# Substitutions in a minibinder against a DUF6292 family protein

The starting design was a 78-residue minibinder that laid its first two helices against the loops and strands of a DUF6292 family protein from Amycolatopsis. All structures and effects on binding described here were computed, not measured.

Target sequence: MASSPFDAAAARGLRRYVRLVTAAVGPAVDTAAVHWDHPATACLVLTGRLRWFPGRDVALTWDGKHGWAMVLVTPATGALVALRYQGTDVLPVPQDVAAFSAGLFRDEFPGLPDPPPGRRAAHAREVARRLAAYAVPGRGRHLTGRGAAAPVHLYGVITSRRDPA

Starting design: MKITQKQIKELMKLALKLAKKFRKKNPNGKLTSDEKEIAREAFLSIMKALKSFGPKEFPYDEETRKEAEKLYDIIFGE

Computed backbone of the complex, before any changes:
Amino acid sequence: MASSPFDAAAARGLRRYVRLVTAAVGPAVDTAAVHWDHPATACLVLTGRLRWFPGRDVALTWDGKHGWAMVLVTPATGALVALRYQGTDVLPVPQDVAAFSAGLFRDEFPGLPDPPPGRRAAHAREVARRLAAYAVPGRGRHLTGRGAAAPVHLYGVITSRRDPA
Amino acid sequence: MKITQKQIKELMKLALKLAKKFRKKNPNGKLTSDEKEIAREAFLSIMKALKSFGPKEFPYDEETRKEAEKLYDIIFGE
Repeated sequence: MASSPFDAAAARGLRRYVRLVTAAVGPAVDTAAVHWDHPATACLVLTGRLRWFPGRDVALTWDGKHGWAMVLVTPATGALVALRYQGTDVLPVPQDVAAFSAGLFRDEFPGLPDPPPGRRAAHAREVARRLAAYAVPGRGRHLTGRGAAAPVHLYGVITSRRDPA
Repeated sequence: MKITQKQIKELMKLALKLAKKFRKKNPNGKLTSDEKEIAREAFLSIMKALKSFGPKEFPYDEETRKEAEKLYDIIFGE
């Protein structure tokens, strides 16, 4: 299952995007893995456990259909049980994933209980295009008005990016 | 640390939805051993959190009671 040459930018973009999310979630991430395959996935194993499931490791998982989810890891089988989904956008800014994770650890129950609704035919192509934009440093744009950059540019720079939102 | 009434209701909804999802995806409509353990962990955590309230501190409404009964039945009522 080798990636096509057209997938190379999206694969680099996914690795960079996941690196940015890992940085935003911070020291809570124990290990991170990215698989550019069919389907493309990522998994961030976390160091803590949720208060309500003390016997289970937890992870943040990503795929192009559901975006980010907080999942329980089943030790005996390795199976993953999704508890909550971050939102309807499959590529939220990294800070929003970090906030989702932190909220669950504070028992605030952010996000959605069920996977986001179904996909249009162009959805997978759009996701790949957005991922490819992450592969080009300083050229990725977000229509939501948030940059992909680390939080260092937050409140100290009012025009860090000319985004309309 | 003591959680709020709203947080207990959200945890109950999460636990019940998880248990129902397990039943629905299984051919016999029952939880596997591992799925029961997950649901029991959530149920016991809810009961432990409820114990931290005095008898009059948590206004136990009928919706919450019915949800707790459904969860109990799924976990223990084979």

On helix 1, Leu11, Leu14, Leu18 and Phe22 covered a hydrophobic patch formed by the target's Trp52, Phe53, Val81, Leu83 and Phe109. Helix 2 met the same Trp52 and Phe53, while its Asp34 and Glu41 paired with target Arg56. The binder's N-terminal loop lay beside target Arg51.

Round 1. After I3Q, predicted binding was reduced. The binder's Ile3 had rested against target Trp52, and the glutamine variant could not be placed reliably. A flexible amide may have been a poor partner for the indole ring.

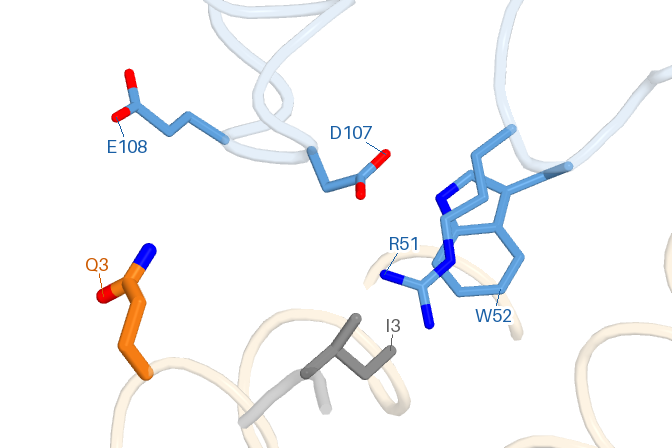
I3Q overlaid on the earlier pose, with the old side chain gray, the new one orange and target residues, including Arg51 and Trp52, blue. Each close-up shows one of several predicted models, with close polar atoms joined by dashes; the discussion ignores those that don't recur across predictions.

Round 2. I3H+Q7H+E41Q+S45K hindered modelled binding and left no dependable pose. The binder's Gln7, Glu41 and Ser45 had all hydrogen-bonded to the target backbone, and Glu41 had also paired with target Arg56. Removing that acid while adding a nearby lysine probably suited the arginine badly, though no substitution was tested alone.

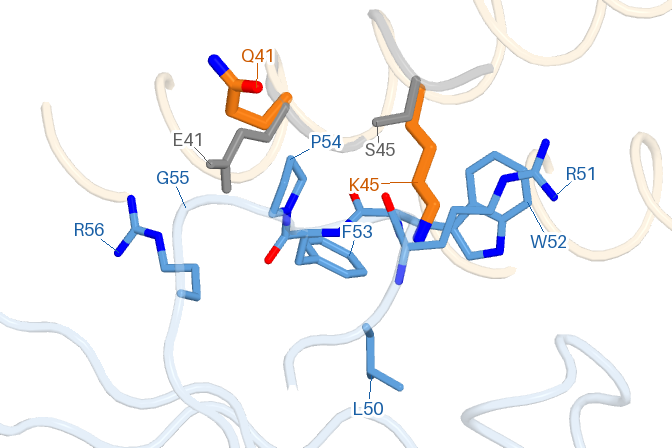
E41Q and S45K overlaid on the earlier pose, near target Trp52, Gly55 and Arg56.

Round 3. With I3T+D34E the predicted hold was tighter, and both were carried forward. Thr3 kept the contact with target Trp52 and added a hydrogen bond to Arg51. Glu34 preserved the salt bridge to target Arg56 and leaned on Thr74, where aspartate had made a hydrogen bond. Either substitution could have supplied the gain.

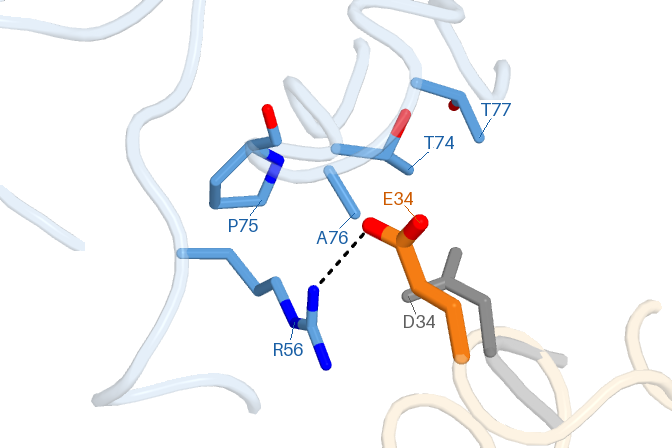
D34E beside target Arg56 and Thr74.

Round 4. L14A greatly loosened the computed grip. From helix 1, Leu14 had reached the target's Phe53, Leu83, Arg84 and Phe109. A methyl group presumably could not fill that space, and no convincing complex emerged.

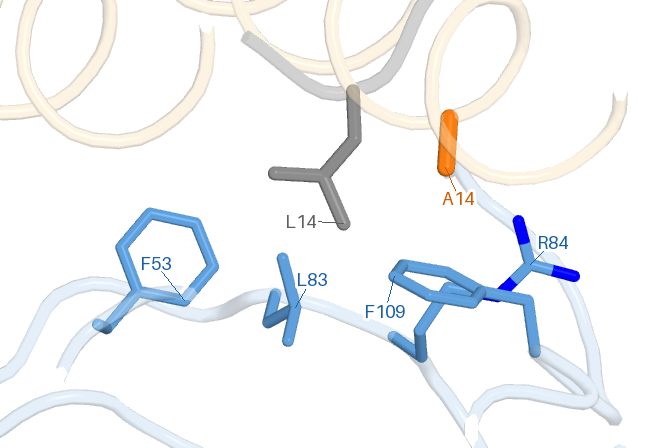
L14A among target Phe53, Leu83, Arg84 and Phe109.

Round 5. E10R+L11V+E34L+A49K made for a far worse predicted binder, with no reliable placement. Glu10 and Glu34 had formed salt bridges with target Arg84 and Arg56, while Leu11 and Ala49 had touched target Trp52. Losing two acids and adding two bases likely ill suited this arginine-bearing surface.

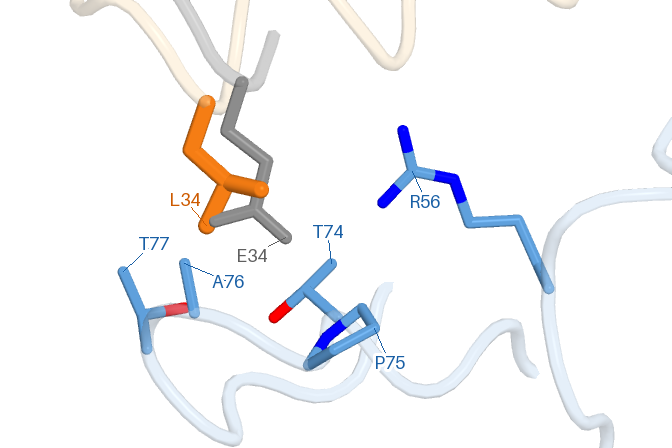
E34L overlaid on the earlier pose, near target Arg56 and Thr74.

Round 6. After L14M+E41R, predicted binding fell sharply and the pose became uncertain. Methionine altered the shape of the binder's well-packed Leu14, and arginine put a positive charge where Glu41 had paired with target Arg56. Repulsion seemed plausible, but the two effects could not be separated.

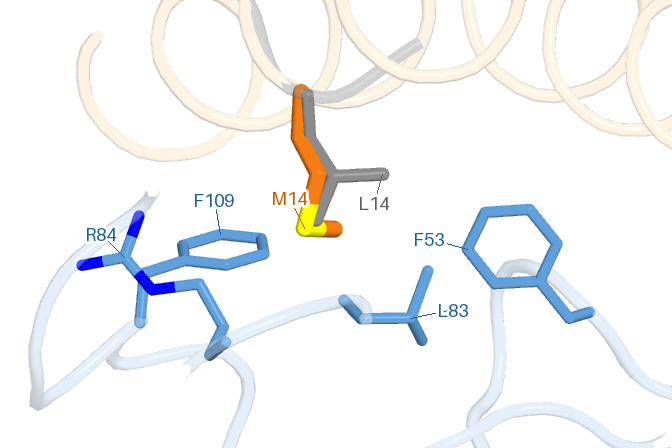
L14M among target Phe53, Leu83, Arg84 and Phe109.

Round 7. M1E+K6R helped modelled binding and became the best design so far. Met1 had only grazed target Asp107, whereas Glu1 formed a salt bridge with target Arg51. On helix 1, Lys6 had lacked a steady partner, and Arg6 brushed target Glu108. Better charge matching at either site may have contributed.

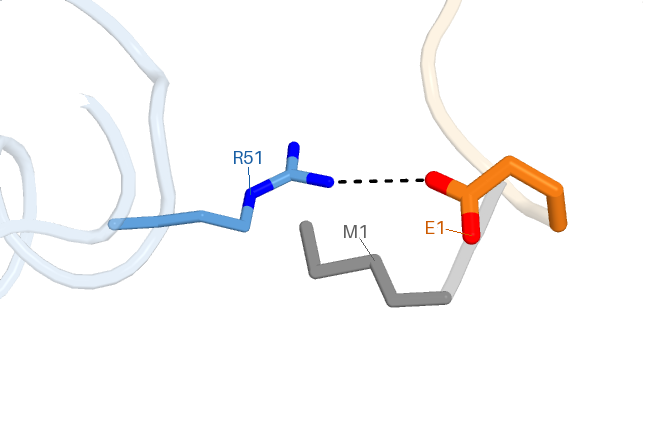
M1E beside target Arg51, with the old binder overlaid on the new pose.

Round 8. With L11I+L14A+F22R+S45V the predicted hold was far looser, and the binder found no clear seat. L14A had already been very costly alone and may have sufficed. The set also replaced Phe22, which had covered target Val81, and removed the Ser45 hydroxyl that had bonded to the backbone of target Trp52.

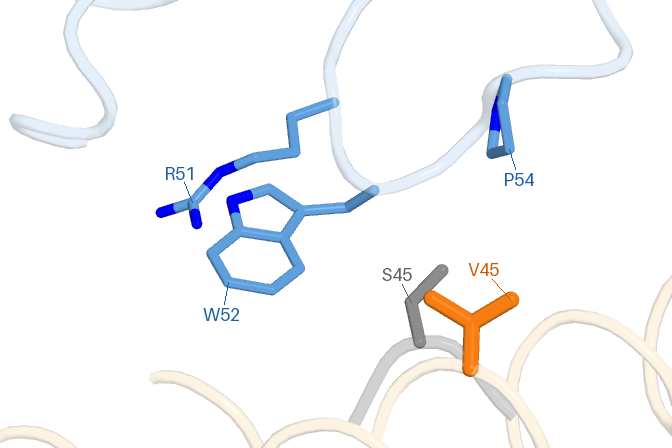
S45V overlaid on the earlier pose, near target Arg51, Trp52 and Pro54.

Round 9. K21Y+E37R loosened the computed grip considerably. Lys21 had skimmed target Ala82, and Tyr21 settled against target Val81. On helix 2, Glu37 had lightly touched target Arg56, and Arg37 now put a like charge close to it, probably unfavorably. The binder's Leu14 also lost contact with target Arg84 and Phe109.

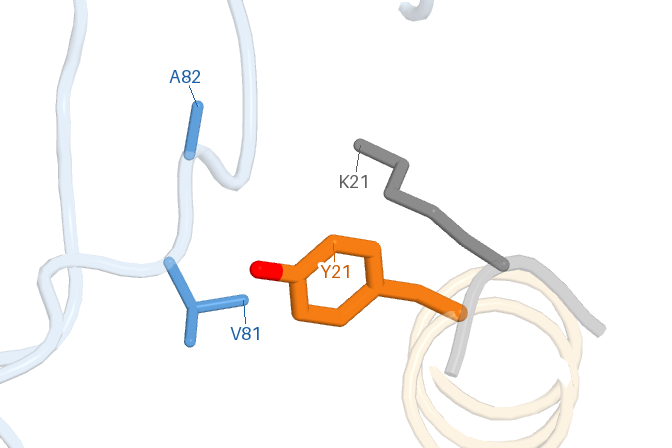
K21Y beside target Val81 and Ala82.

Round 10. Q7A+E41M made for a much poorer predicted binder, without a trustworthy pose. Gln7 had bonded to the backbone of target Asp107. Glu41 had lain along the target's Phe53 to Gly55, making a backbone hydrogen bond and a salt bridge to Arg56. Methionine could offer similar bulk but neither polar interaction, a likely source of trouble.

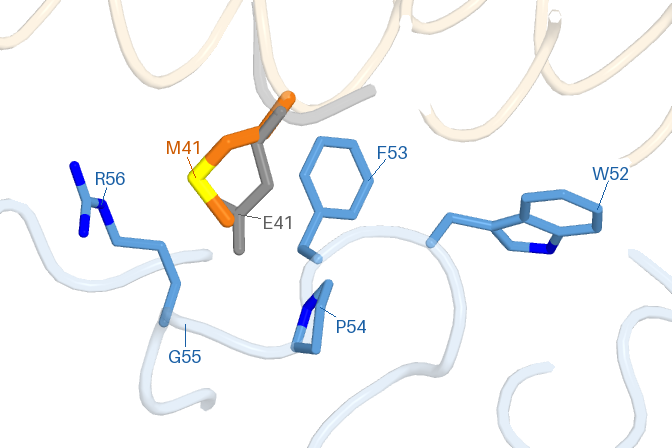
E41M beside the target loop from Trp52 to Arg56.

Round 11. After L11A, predicted binding improved greatly, and the substitution was kept. Like the leucine, this helix 1 alanine touched target Trp52. Around that ring, the binder's Ile46 gained a contact, Ser45 lost its hydrogen bond, and Thr3 shifted its packing to target Arg51. The smaller side chain may have let both helices settle better around the tryptophan, although the contacts alone did not explain so large a gain.

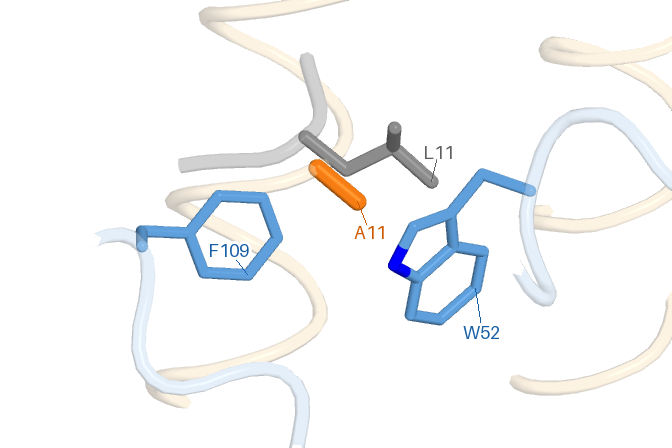
L11A beside target Trp52 and Phe109.

Round 12. A42V hindered modelled binding. On helix 2, Ala42 had sat against target Phe53, and valine reached Trp52 as well. Despite the extra contact, a branched side chain perhaps crowded the rings or suited the helix less well.

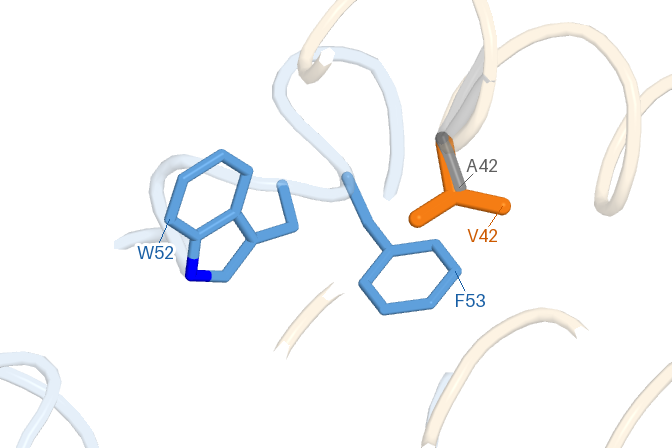
A42V beside target Trp52 and Phe53.

Round 13. With E1S+S45N+I46V+F58E the predicted hold was looser. Binder positions 1 and 58 had no steady contact before or after, the Glu1 salt bridge having already lapsed. Asn45 and Val46 stayed on target Trp52, and Asn45 also reached target Pro54. Meanwhile Leu14 lost target Arg84 and Phe109, suggesting a shift in seating that could not be traced to one substitution.

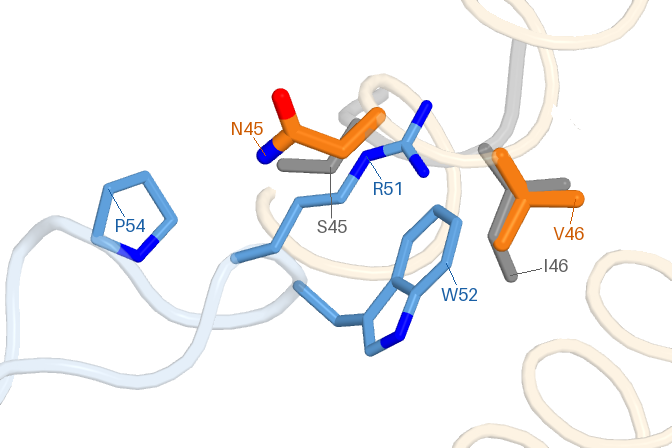
S45N and I46V near target Arg51, Trp52 and Pro54.

Round 14. K17V+E34D+S45T+A49I greatly loosened the computed grip. Lys17 had lain against target Pro113 and paired with Asp114, and valine did neither. Asp34 touched target Thr74 but missed Arg56, although aspartate had reached it in the starting design. Thr45 and Ile49 remained on target Trp52, so the two lost salt bridges offered the readiest explanation.

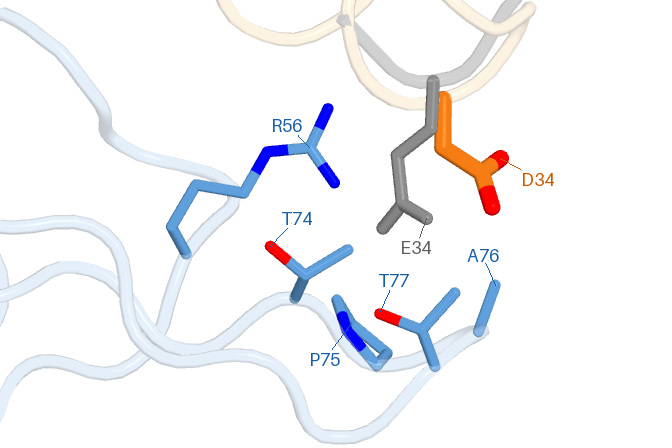
E34D beside target Arg56 and Thr74.

Round 15. T3P+Q7A+K21R+A68G made for a better predicted binder, and all four were carried forward. Pro3 gave up the threonine's hydrogen bond but lay against both target Arg51 and Trp52, and the Glu1 backbone gained a hydrogen bond to that arginine. Ala7 only grazed target Asp107, where glutamine had packed. Arg21 kept the bond that lysine had by then made to the backbone of target Ala82, and position 68, on helix 3, remained without a steady contact. The reseated N-terminal loop was a plausible, unproven source of the gain.

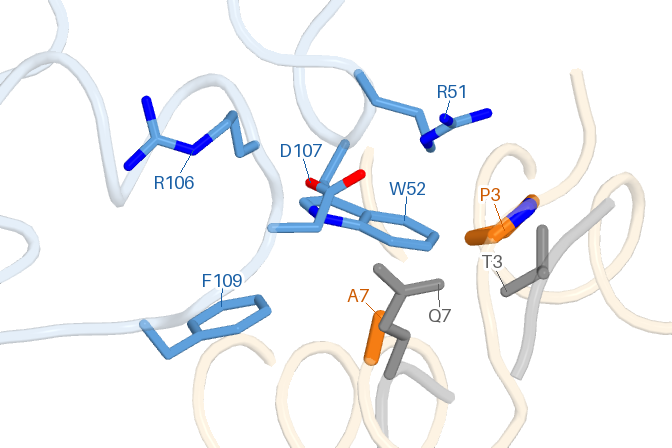
Q7A and T3P near target Arg51, Trp52, Asp107 and Phe109.

Round 16. After K17R+E34L+E37R+E41M, predicted binding dropped steeply and no credible pose remained. In the best design so far, Glu34, Glu37 and Glu41 had all paired with target Arg56. Removing all three and adding a positive charge probably mattered more than K17R, which preserved the charge that had faced target Asp114.

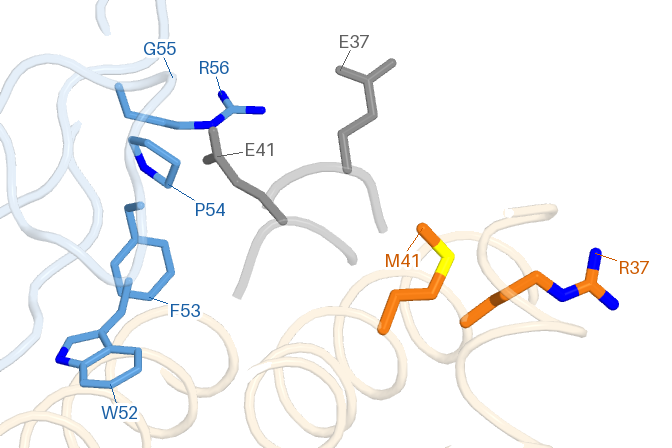
E41M and E37R overlaid on the earlier pose, near target Phe53, Gly55 and Arg56.

Round 17. A42G was roughly neutral for modelled binding and was not kept. Alanine had packed against target Phe53, whereas glycine only skimmed it and Trp52. The binder's Ser45 regained its hydrogen bond to the backbone of target Trp52, perhaps offsetting the loss.

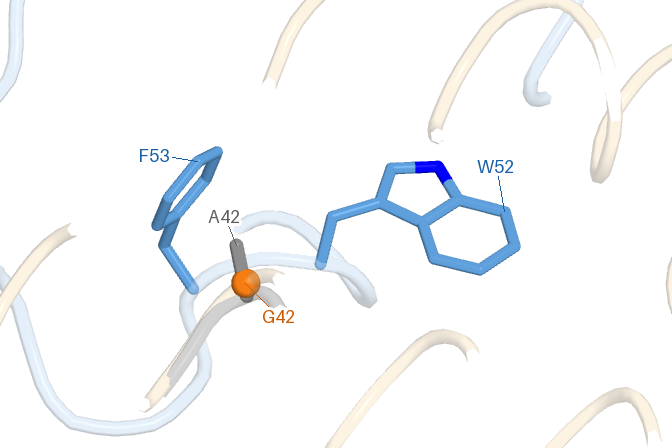
A42G beside target Trp52 and Phe53.

The best design overall came from round 15 and carried M1E+I3P+K6R+Q7A+L11A+K21R+D34E+A68G. It was predicted to bind far better than the start, through a confidently modelled interface.

Final design: EKPTQRAIKEAMKLALKLAKRFRKKNPNGKLTSEEKEIAREAFLSIMKALKSFGPKEFPYDEETRKEGEKLYDIIFGE

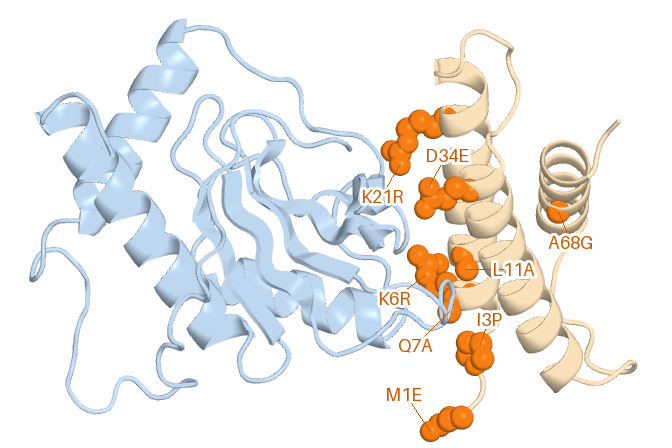
The final complex, with the target pale blue, the binder pale orange and the side chains that differ from the start as orange spheres.

Taken together, the predictions favored a close hydrophobic fit around the target's Trp52 and Phe53. The binder's Leu14, Leu18 and Ile38 supplied bulk against Phe53, with Phe22 on target Val81, while Pro3, Ala11, Ser45, Ile46 and Ala49 surrounded the tryptophan. Size had to be judged site by site: leucine was much better than alanine at binder position 14, the reverse held at 11, and position 42 preferred alanine or glycine to valine.

Around that core, the predictions favored complementary charge, with glutamates at binder positions 34, 37 and 41 facing target Arg56, Lys17 facing target Asp114, and an N-terminal loop able to hydrogen-bond to target Arg51. These preferences were inferred from combined substitutions and were correspondingly less certain. The things to avoid were glutamine at position 3, shrinking Leu14, adding bulk at 11 or 42, and replacing the acids of helix 2 with neutral or positive side chains.